Changing a minibinder against a Rhizobium cupin, one residue at a time

The target is a quercetin dioxygenase-like cupin family protein from Rhizobium.

Target sequence: MSDTNAENNLGWIDVLGPQIKPVTASTGDQSDYAILLGILGPNVVVPLHSHPDRETFYVLEGAVEGYSAGKWHQLGAGDAFDVAPNKAHAWRNVSARQAKMLIVTTNKMSAFFQEIGKPAGPKEPPTPDEVALFLSTAEAYGYTIAQPSENEAIGIHLS

Starting minibinder: MSKKEAKKMLEMMETQFRMMREAVKKLKKDGGDDDDADATIRRLYSMFFFFAISVLQYIQKHYNN

The two are predicted to dock like this:
């Protein structure tokens, strides 16, 4: 545990904005649970999306907004946000501080993050190839990435 | 949509990427050590991300149909 955890402390990955760190080892069963840590830095947005994998988020530190069922929810430390299968959701950190979450989901979702992610480090822009990989991998996993107009409709604006 | 049109859109995406990288380099060179420069850089990264998503999703929808 201690030796493995020391190596895994360097195992944060950047998944096109958010940072993720797997806590549990994969068992090879895609439907088995996975536990991850997540960080949403200031002004980071996770666009509207849906997938069959259930995700439950528990806020450890900071404040974050989660979108579900037609509205934005304000979440702080100790709050939980449970996303049922195929329910569209989004995230944004509109604060000046990072937010940290514990995430319970599936090994399939954890594998998705590891497939599209890169080792966390100095912030670099996403490349066209990285965005293309994100979209093609999401399609292969059966995940739905909302169109830009759908994000604008819920208040996610970048211009 | 034709192969020619799709290629043109992909080239436009690559051009926007290079322009974004140059803008970020200029912001860093100007010695912006405050939150305004950092916020502008993060905004530029997000703008490119959504633009690239828009281009790629549009091509996927109309080229495969």

Nothing here was measured: every structure and every effect on binding is a computer prediction.

In silico, the first round's change to the binder, Y45→V, should lower affinity for the target sharply. Y45, on the binder's second helix, lies against K123, E124 and P125 in a target loop. With valine there, the binder can no longer be placed reliably on the target. A tyrosine ring offers a broad face to a proline and to the carbon stretches of long side chains, and valine is probably too short to replace it.

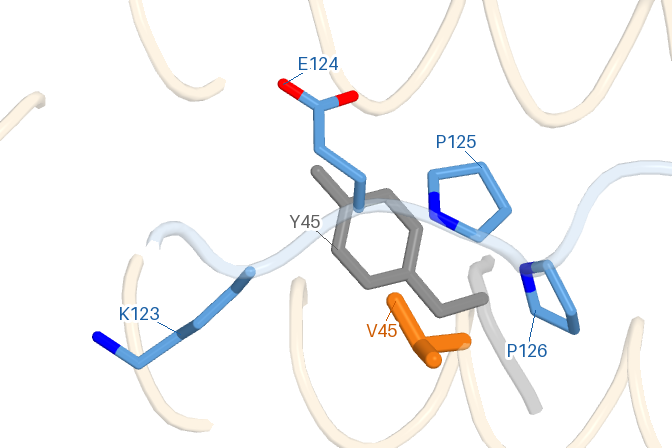
Y45→V beside target K123, E124, P125 and P126, with the old side chain gray, the new one orange and the target's residues blue. Each close-up shows one of several predicted models, with close polar atoms joined by dashes; a bond that most other predictions lack is treated as absent in the text.

If A52→F were made, binding would probably be compromised. The alanine, also on the second helix, rests on target V131. Phenylalanine keeps that contact and reaches target T127 and P128, but the binder's own F48 loses both P126 and P128. The new ring seems to crowd a neighbor out of its place, so alanine stays.

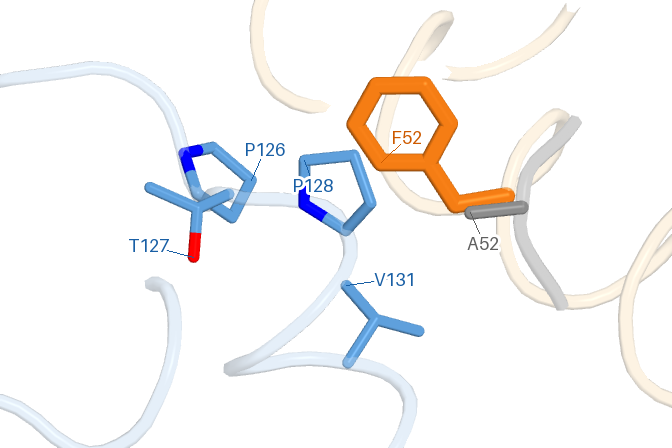
A52→F with target P126, T127, P128 and V131.

F48→W gets a predicted call of better. Tryptophan keeps the phenylalanine's contacts with target P126 and P128 and adds a hydrogen bond to the backbone of P126. The likely advantage is that indole can lie against prolines while also donating a hydrogen bond from its NH, which a phenyl ring cannot do. W48 becomes part of the parent sequence, the best design so far and the basis for the next change.

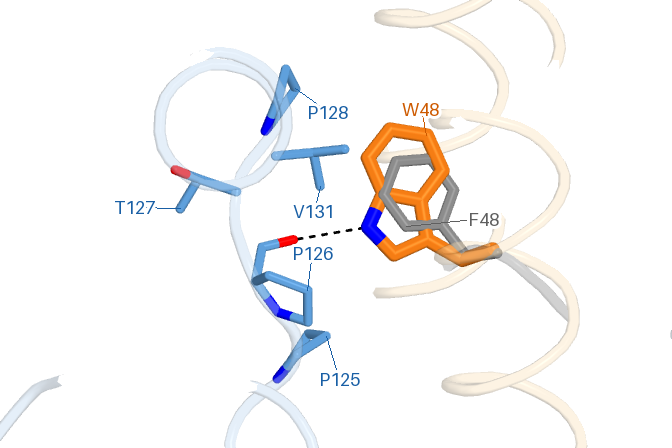
F48→W with target P125, P126, T127, P128 and V131.

The binder bearing Q57→N is predicted to engage the target much less tightly than the parent sequence does. Q57, toward the end of the second helix, hydrogen bonds to the backbone of target I145 and leans on Q147. The variant settles into a different pose, with asparagine bonding to the backbones of target L16 and V45 and touching G17 and V44. The amide is the same but sits one carbon closer to the helix, which may leave the original partner out of reach.

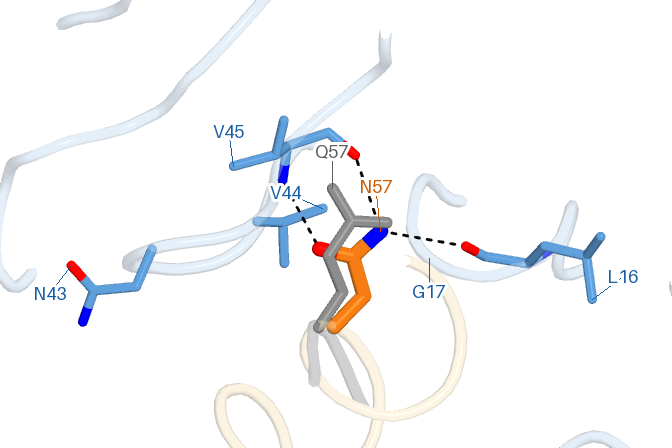
Q57→N with target L16, G17, N43, V44 and V45, the old binder laid onto the new pose.

Here K28→L is examined, and predicted binding is greatly diminished by it. K28 belongs to the binder's first helix and only grazes target K123, yet the leucine variant has no dependable docked position. Such a faint contact does not explain so large a loss. The lysine is kept.

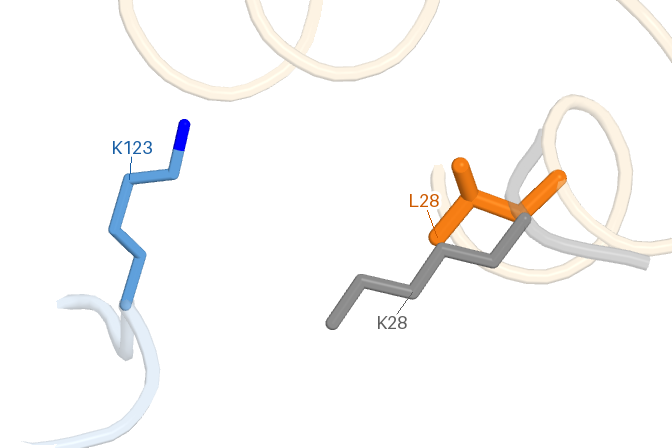
K28→L near target K123, the variant laid onto the earlier design's pose.

In silico, M13→S should lower affinity a great deal. In the parent sequence this first-helix methionine just brushes target P128, and with serine the way the two proteins meet becomes uncertain. Methionine might matter for how the binder's own helices fit together, but the target contacts cannot settle that.

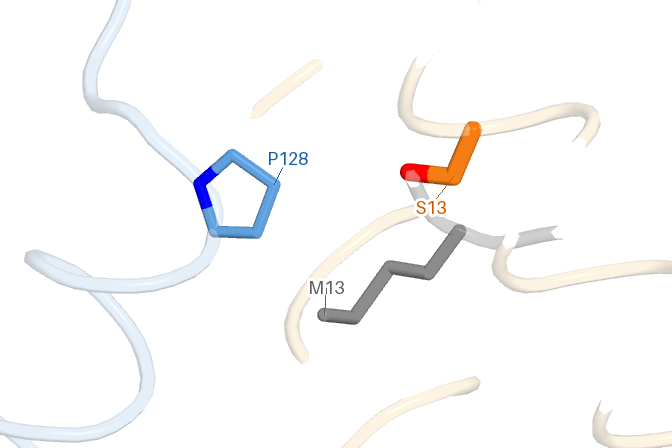
M13→S near target P128.

If F49→V were made, binding would probably suffer. From the second helix, F49 reaches target L16, P47, V131 and F134, bridging hydrophobic residues far apart in sequence. Valine touches only P126. Elsewhere, binder W48 loses its close fit against P126 and I53 loses V131, while binder R21 gains target P125, and A39 and S46 form hydrogen bonds with target N43. Those additions apparently cannot make up for removing a large ring from a greasy pocket.

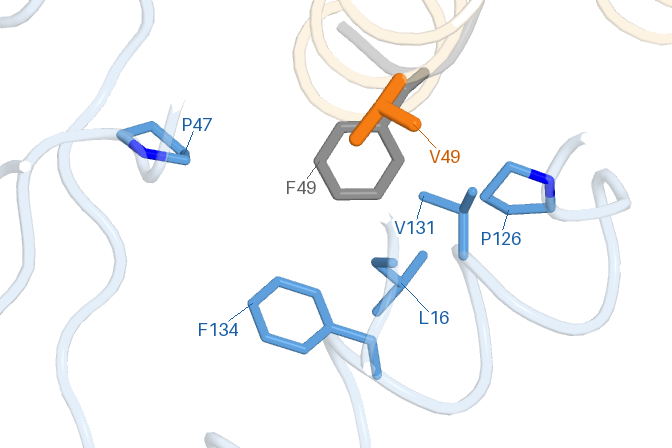
F49→V with target L16, P47, P126, V131 and F134.

For D38→W, the predicted call is much worse. Binder D38 has no lasting contact with the target, but with tryptophan the complex cannot be modelled with any certainty. Aspartate often stabilizes the start of a helix, so the damage could lie within the binder, though that is a guess the contacts do not test.

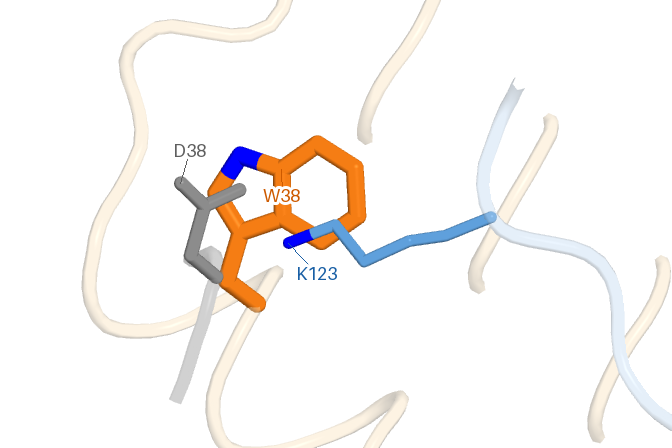
D38→W and target K123, the variant laid onto the earlier design's pose.

The binder bearing R42→E is expected to engage the target more tightly than the parent sequence does. The arginine, early in the second helix, only skims target P42 and N43. Glutamate settles against target N43 and V44 and forms a salt bridge with K123. Replacing a positive charge with a negative one near that lysine is a plausible source of the gain, which comes even though binder I53 loses target V131 and F134. E42 is carried forward along with W48.

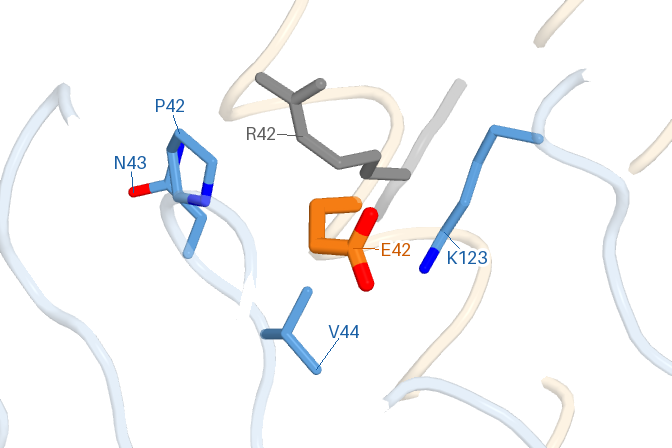
R42→E with target P42, N43, V44 and K123.

The next round examines R43→H, and predicted binding is essentially unaffected. Binder R43 hydrogen bonds to the backbone of S159, the last residue of the target sequence. Histidine makes only glancing contact there, while binder F50 picks up target V45. A bond to a chain end, which is often mobile, may be worth little, or the two effects may cancel. The parent sequence keeps R43.

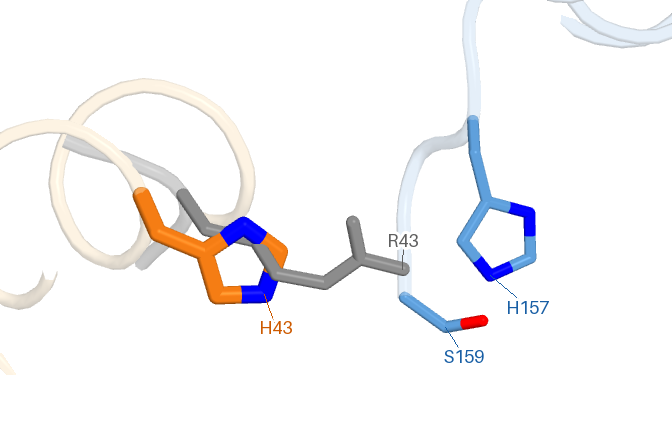
R43→H with target H157 and S159.

In silico, R21→F should lower affinity steeply. R21, on the first helix, lightly touches target P125. An aromatic ring is often a good partner for proline, but this variant finds no convincing position on the target. The light contact it replaces leaves the size of the drop unexplained.

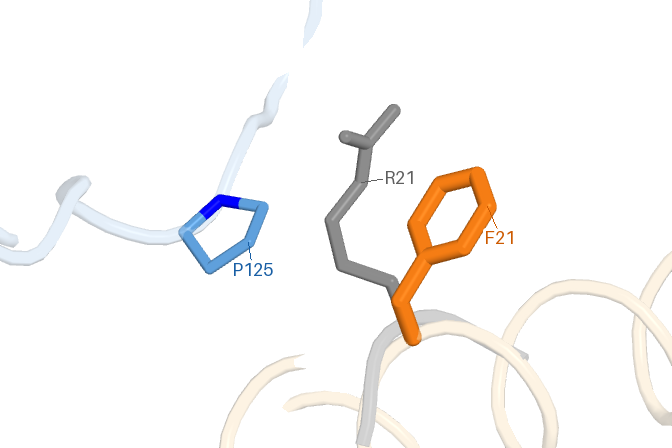
R21→F near target P125, the variant laid onto the earlier design's pose.

If M47→F were made, binding would probably be about the same. The second-helix methionine lies against target L158 and S159, and phenylalanine retains only L158. Either hydrophobic side chain seems able to cover the leucine, and again a weakened contact with S159 carries no evident cost. M47 stays.

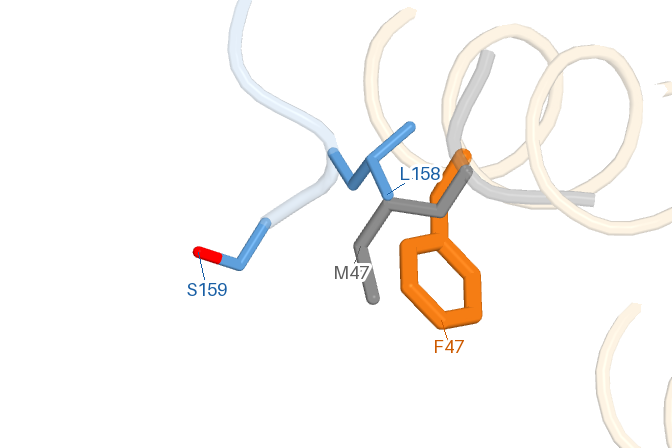
M47→F with target L158 and S159.

F50→Y gets a predicted call of worse. F50, in the middle of the second helix, sits against target P47 and L158. Tyrosine holds both and adds I156, and binder I53 regains target F134, although E42 loses V44. The added hydroxyl has no evident hydrogen bond partner, so it may be a poor fit for this largely nonpolar patch. Touching more of the target does not by itself improve the prediction.

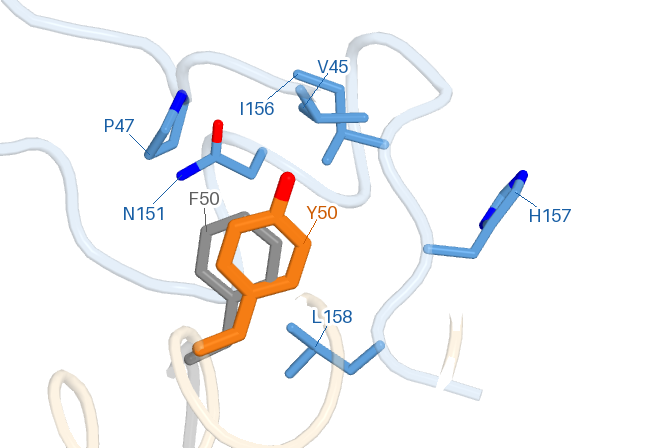
F50→Y with target V45, P47, N151, I156, H157 and L158.

The binder bearing Q57→W is predicted to engage the target far less tightly than the parent sequence does. Tryptophan lies across target Q147 and P148 but gives up the hydrogen bond to the I145 backbone. Binder I53 gains target F134, and E42 loses V44. A shorter amide and a bulky ring have now both lost that bond and fared badly, which suggests the position needs glutamine's combination of reach and polarity.

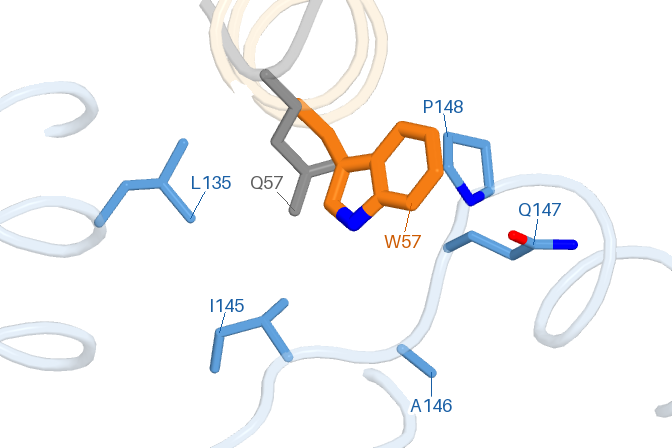
Q57→W with target L135, I145, A146, Q147 and P148.

Here S54→G is examined, and computed binding is enhanced by it. The serine presses against target P148, whereas glycine hardly meets it. Its neighbors on the second helix gain, with F50 reaching target V45 and I53 reaching I145. Glycine usually costs a helix some stability, but removing the side chain may let this one seat more snugly. G54 joins E42 and W48 in the parent sequence.

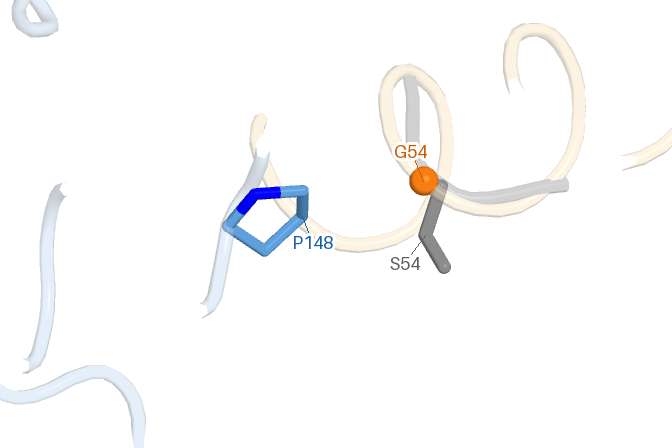
S54→G beside target P148.

In silico, F50→I should lower affinity substantially. In the updated parent sequence, F50 contacts target V45, P47, N151, I156 and L158. Isoleucine keeps P47 and L158 and picks up P148, but loses the rest, and binder E42 slips off target V44. Taken with the tyrosine result, this suggests a pocket that prefers a flat, wholly nonpolar ring to either a branched chain or a ring with a polar tip.

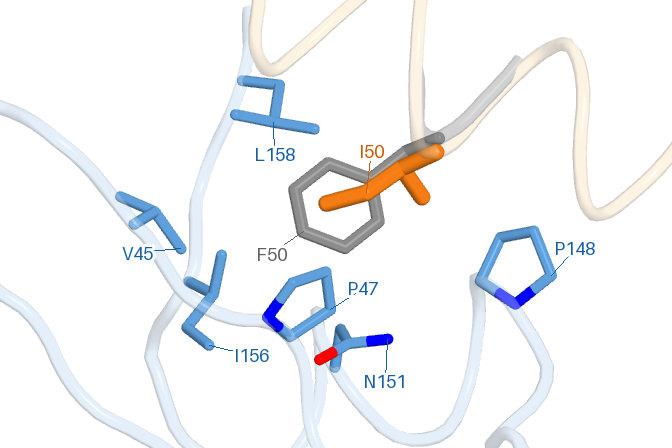
F50→I with target V45, P47, P148, N151, I156 and L158.

If M13→L were made, binding would probably be badly compromised. Methionine's faint touch on target P128 disappears, and farther away binder E42 loses target V44 and I53 loses I145. Since leucine does poorly just as serine did, hydrophobicity alone is evidently not enough. Methionine's long, flexible shape may help position the helices, though the contacts give no firm explanation.

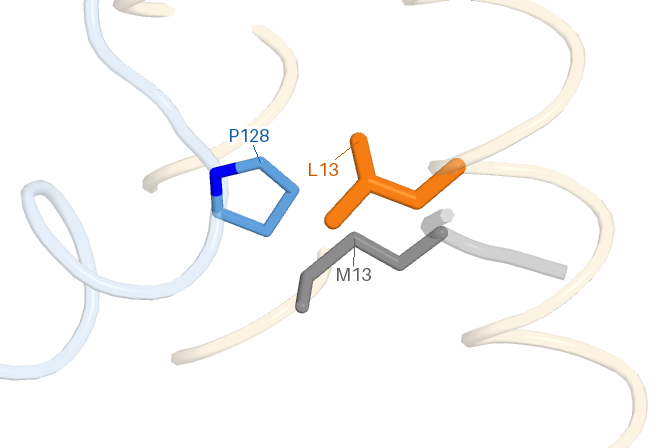
M13→L near target P128.

For Y45→E, the predicted call is much worse. The tyrosine still covers target K123, E124 and P125, and without it no trustworthy pose emerges. Glutamate could in principle pair with K123, but it would also sit near the like-charged E124. What it shares with valine is the lack of a ring, so the lost aromatic surface is the simplest reading of both results.

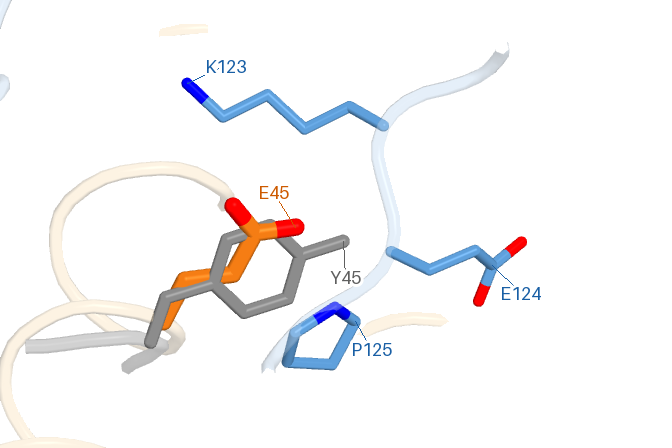
Y45→E with target K123, E124 and P125.

The binder bearing Q60→K is expected to engage the target about as tightly as the parent sequence does. Q60, near the end of the second helix, scarcely reaches target E139, and lysine forms a salt bridge with it. A charge pair at the rim of an interface may gain little over the same groups sitting in water. The change is not kept.

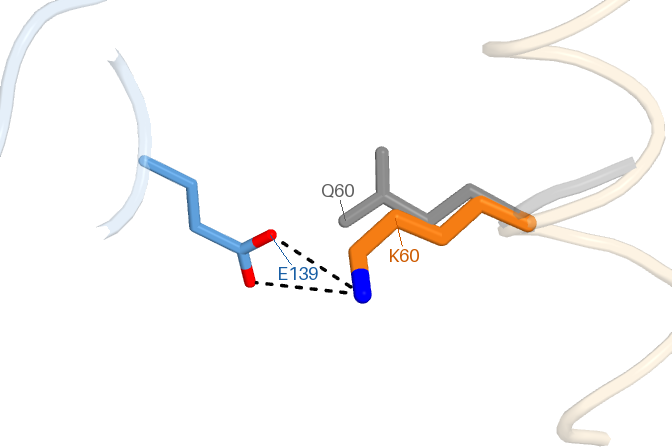
Q60→K beside target E139.

The best design overall carries R42→E, F48→W and S54→G. It is predicted to bind far better than the starting minibinder, and its interface is modelled with confidence.

Final sequence: MSKKEAKKMLEMMETQFRMMREAVKKLKKDGGDDDDADATIERLYSMWFFFAIGVLQYIQKHYNN

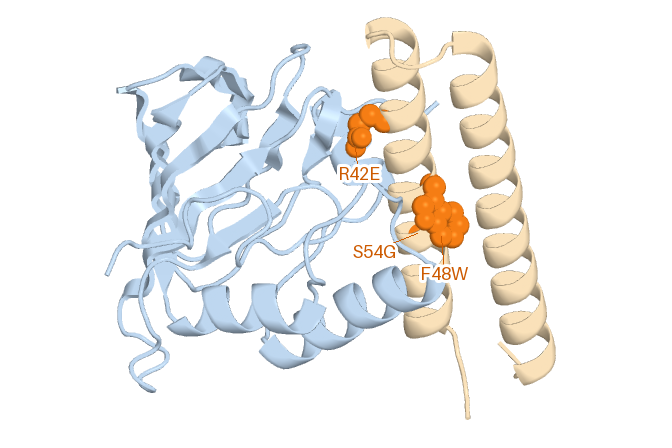
The whole final complex, with the target pale blue, the binder pale orange and the side chains that differ from the start as orange spheres.

For this target, the predictions favor a helix with a row of aromatic side chains. Binder Y45 covers the target's K123 to P125 stretch, and W48 lies on P126 and P128 while hydrogen bonding to the P126 backbone. Phenylalanine is favored at 49, against target L16, P47, P126, V131 and F134, and at 50, against V45, P47, N151, I156 and L158. Binder I53 and L56 extend the hydrophobic face over target L135, and E14, F17, M20 and R21 on the first helix line the target's proline-rich stretch, although of these only R21 was varied.

Around that core, the predictions favor small residues at binder positions 52 and 54, a glutamate at 42 to pair with target K123, and a glutamine at 57 to reach the I145 backbone. Positions 43, 47 and 60 each tolerate the one alternative tried, with no predicted gain. The things to avoid are removing the rings at 45, 49 or 50, adding a hydroxyl at 50, crowding position 52 and changing the reach of 57. The predictions also favor leaving binder M13, R21, K28 and D38 alone, since replacing them is very costly even though they had little or no contact with the target when changed.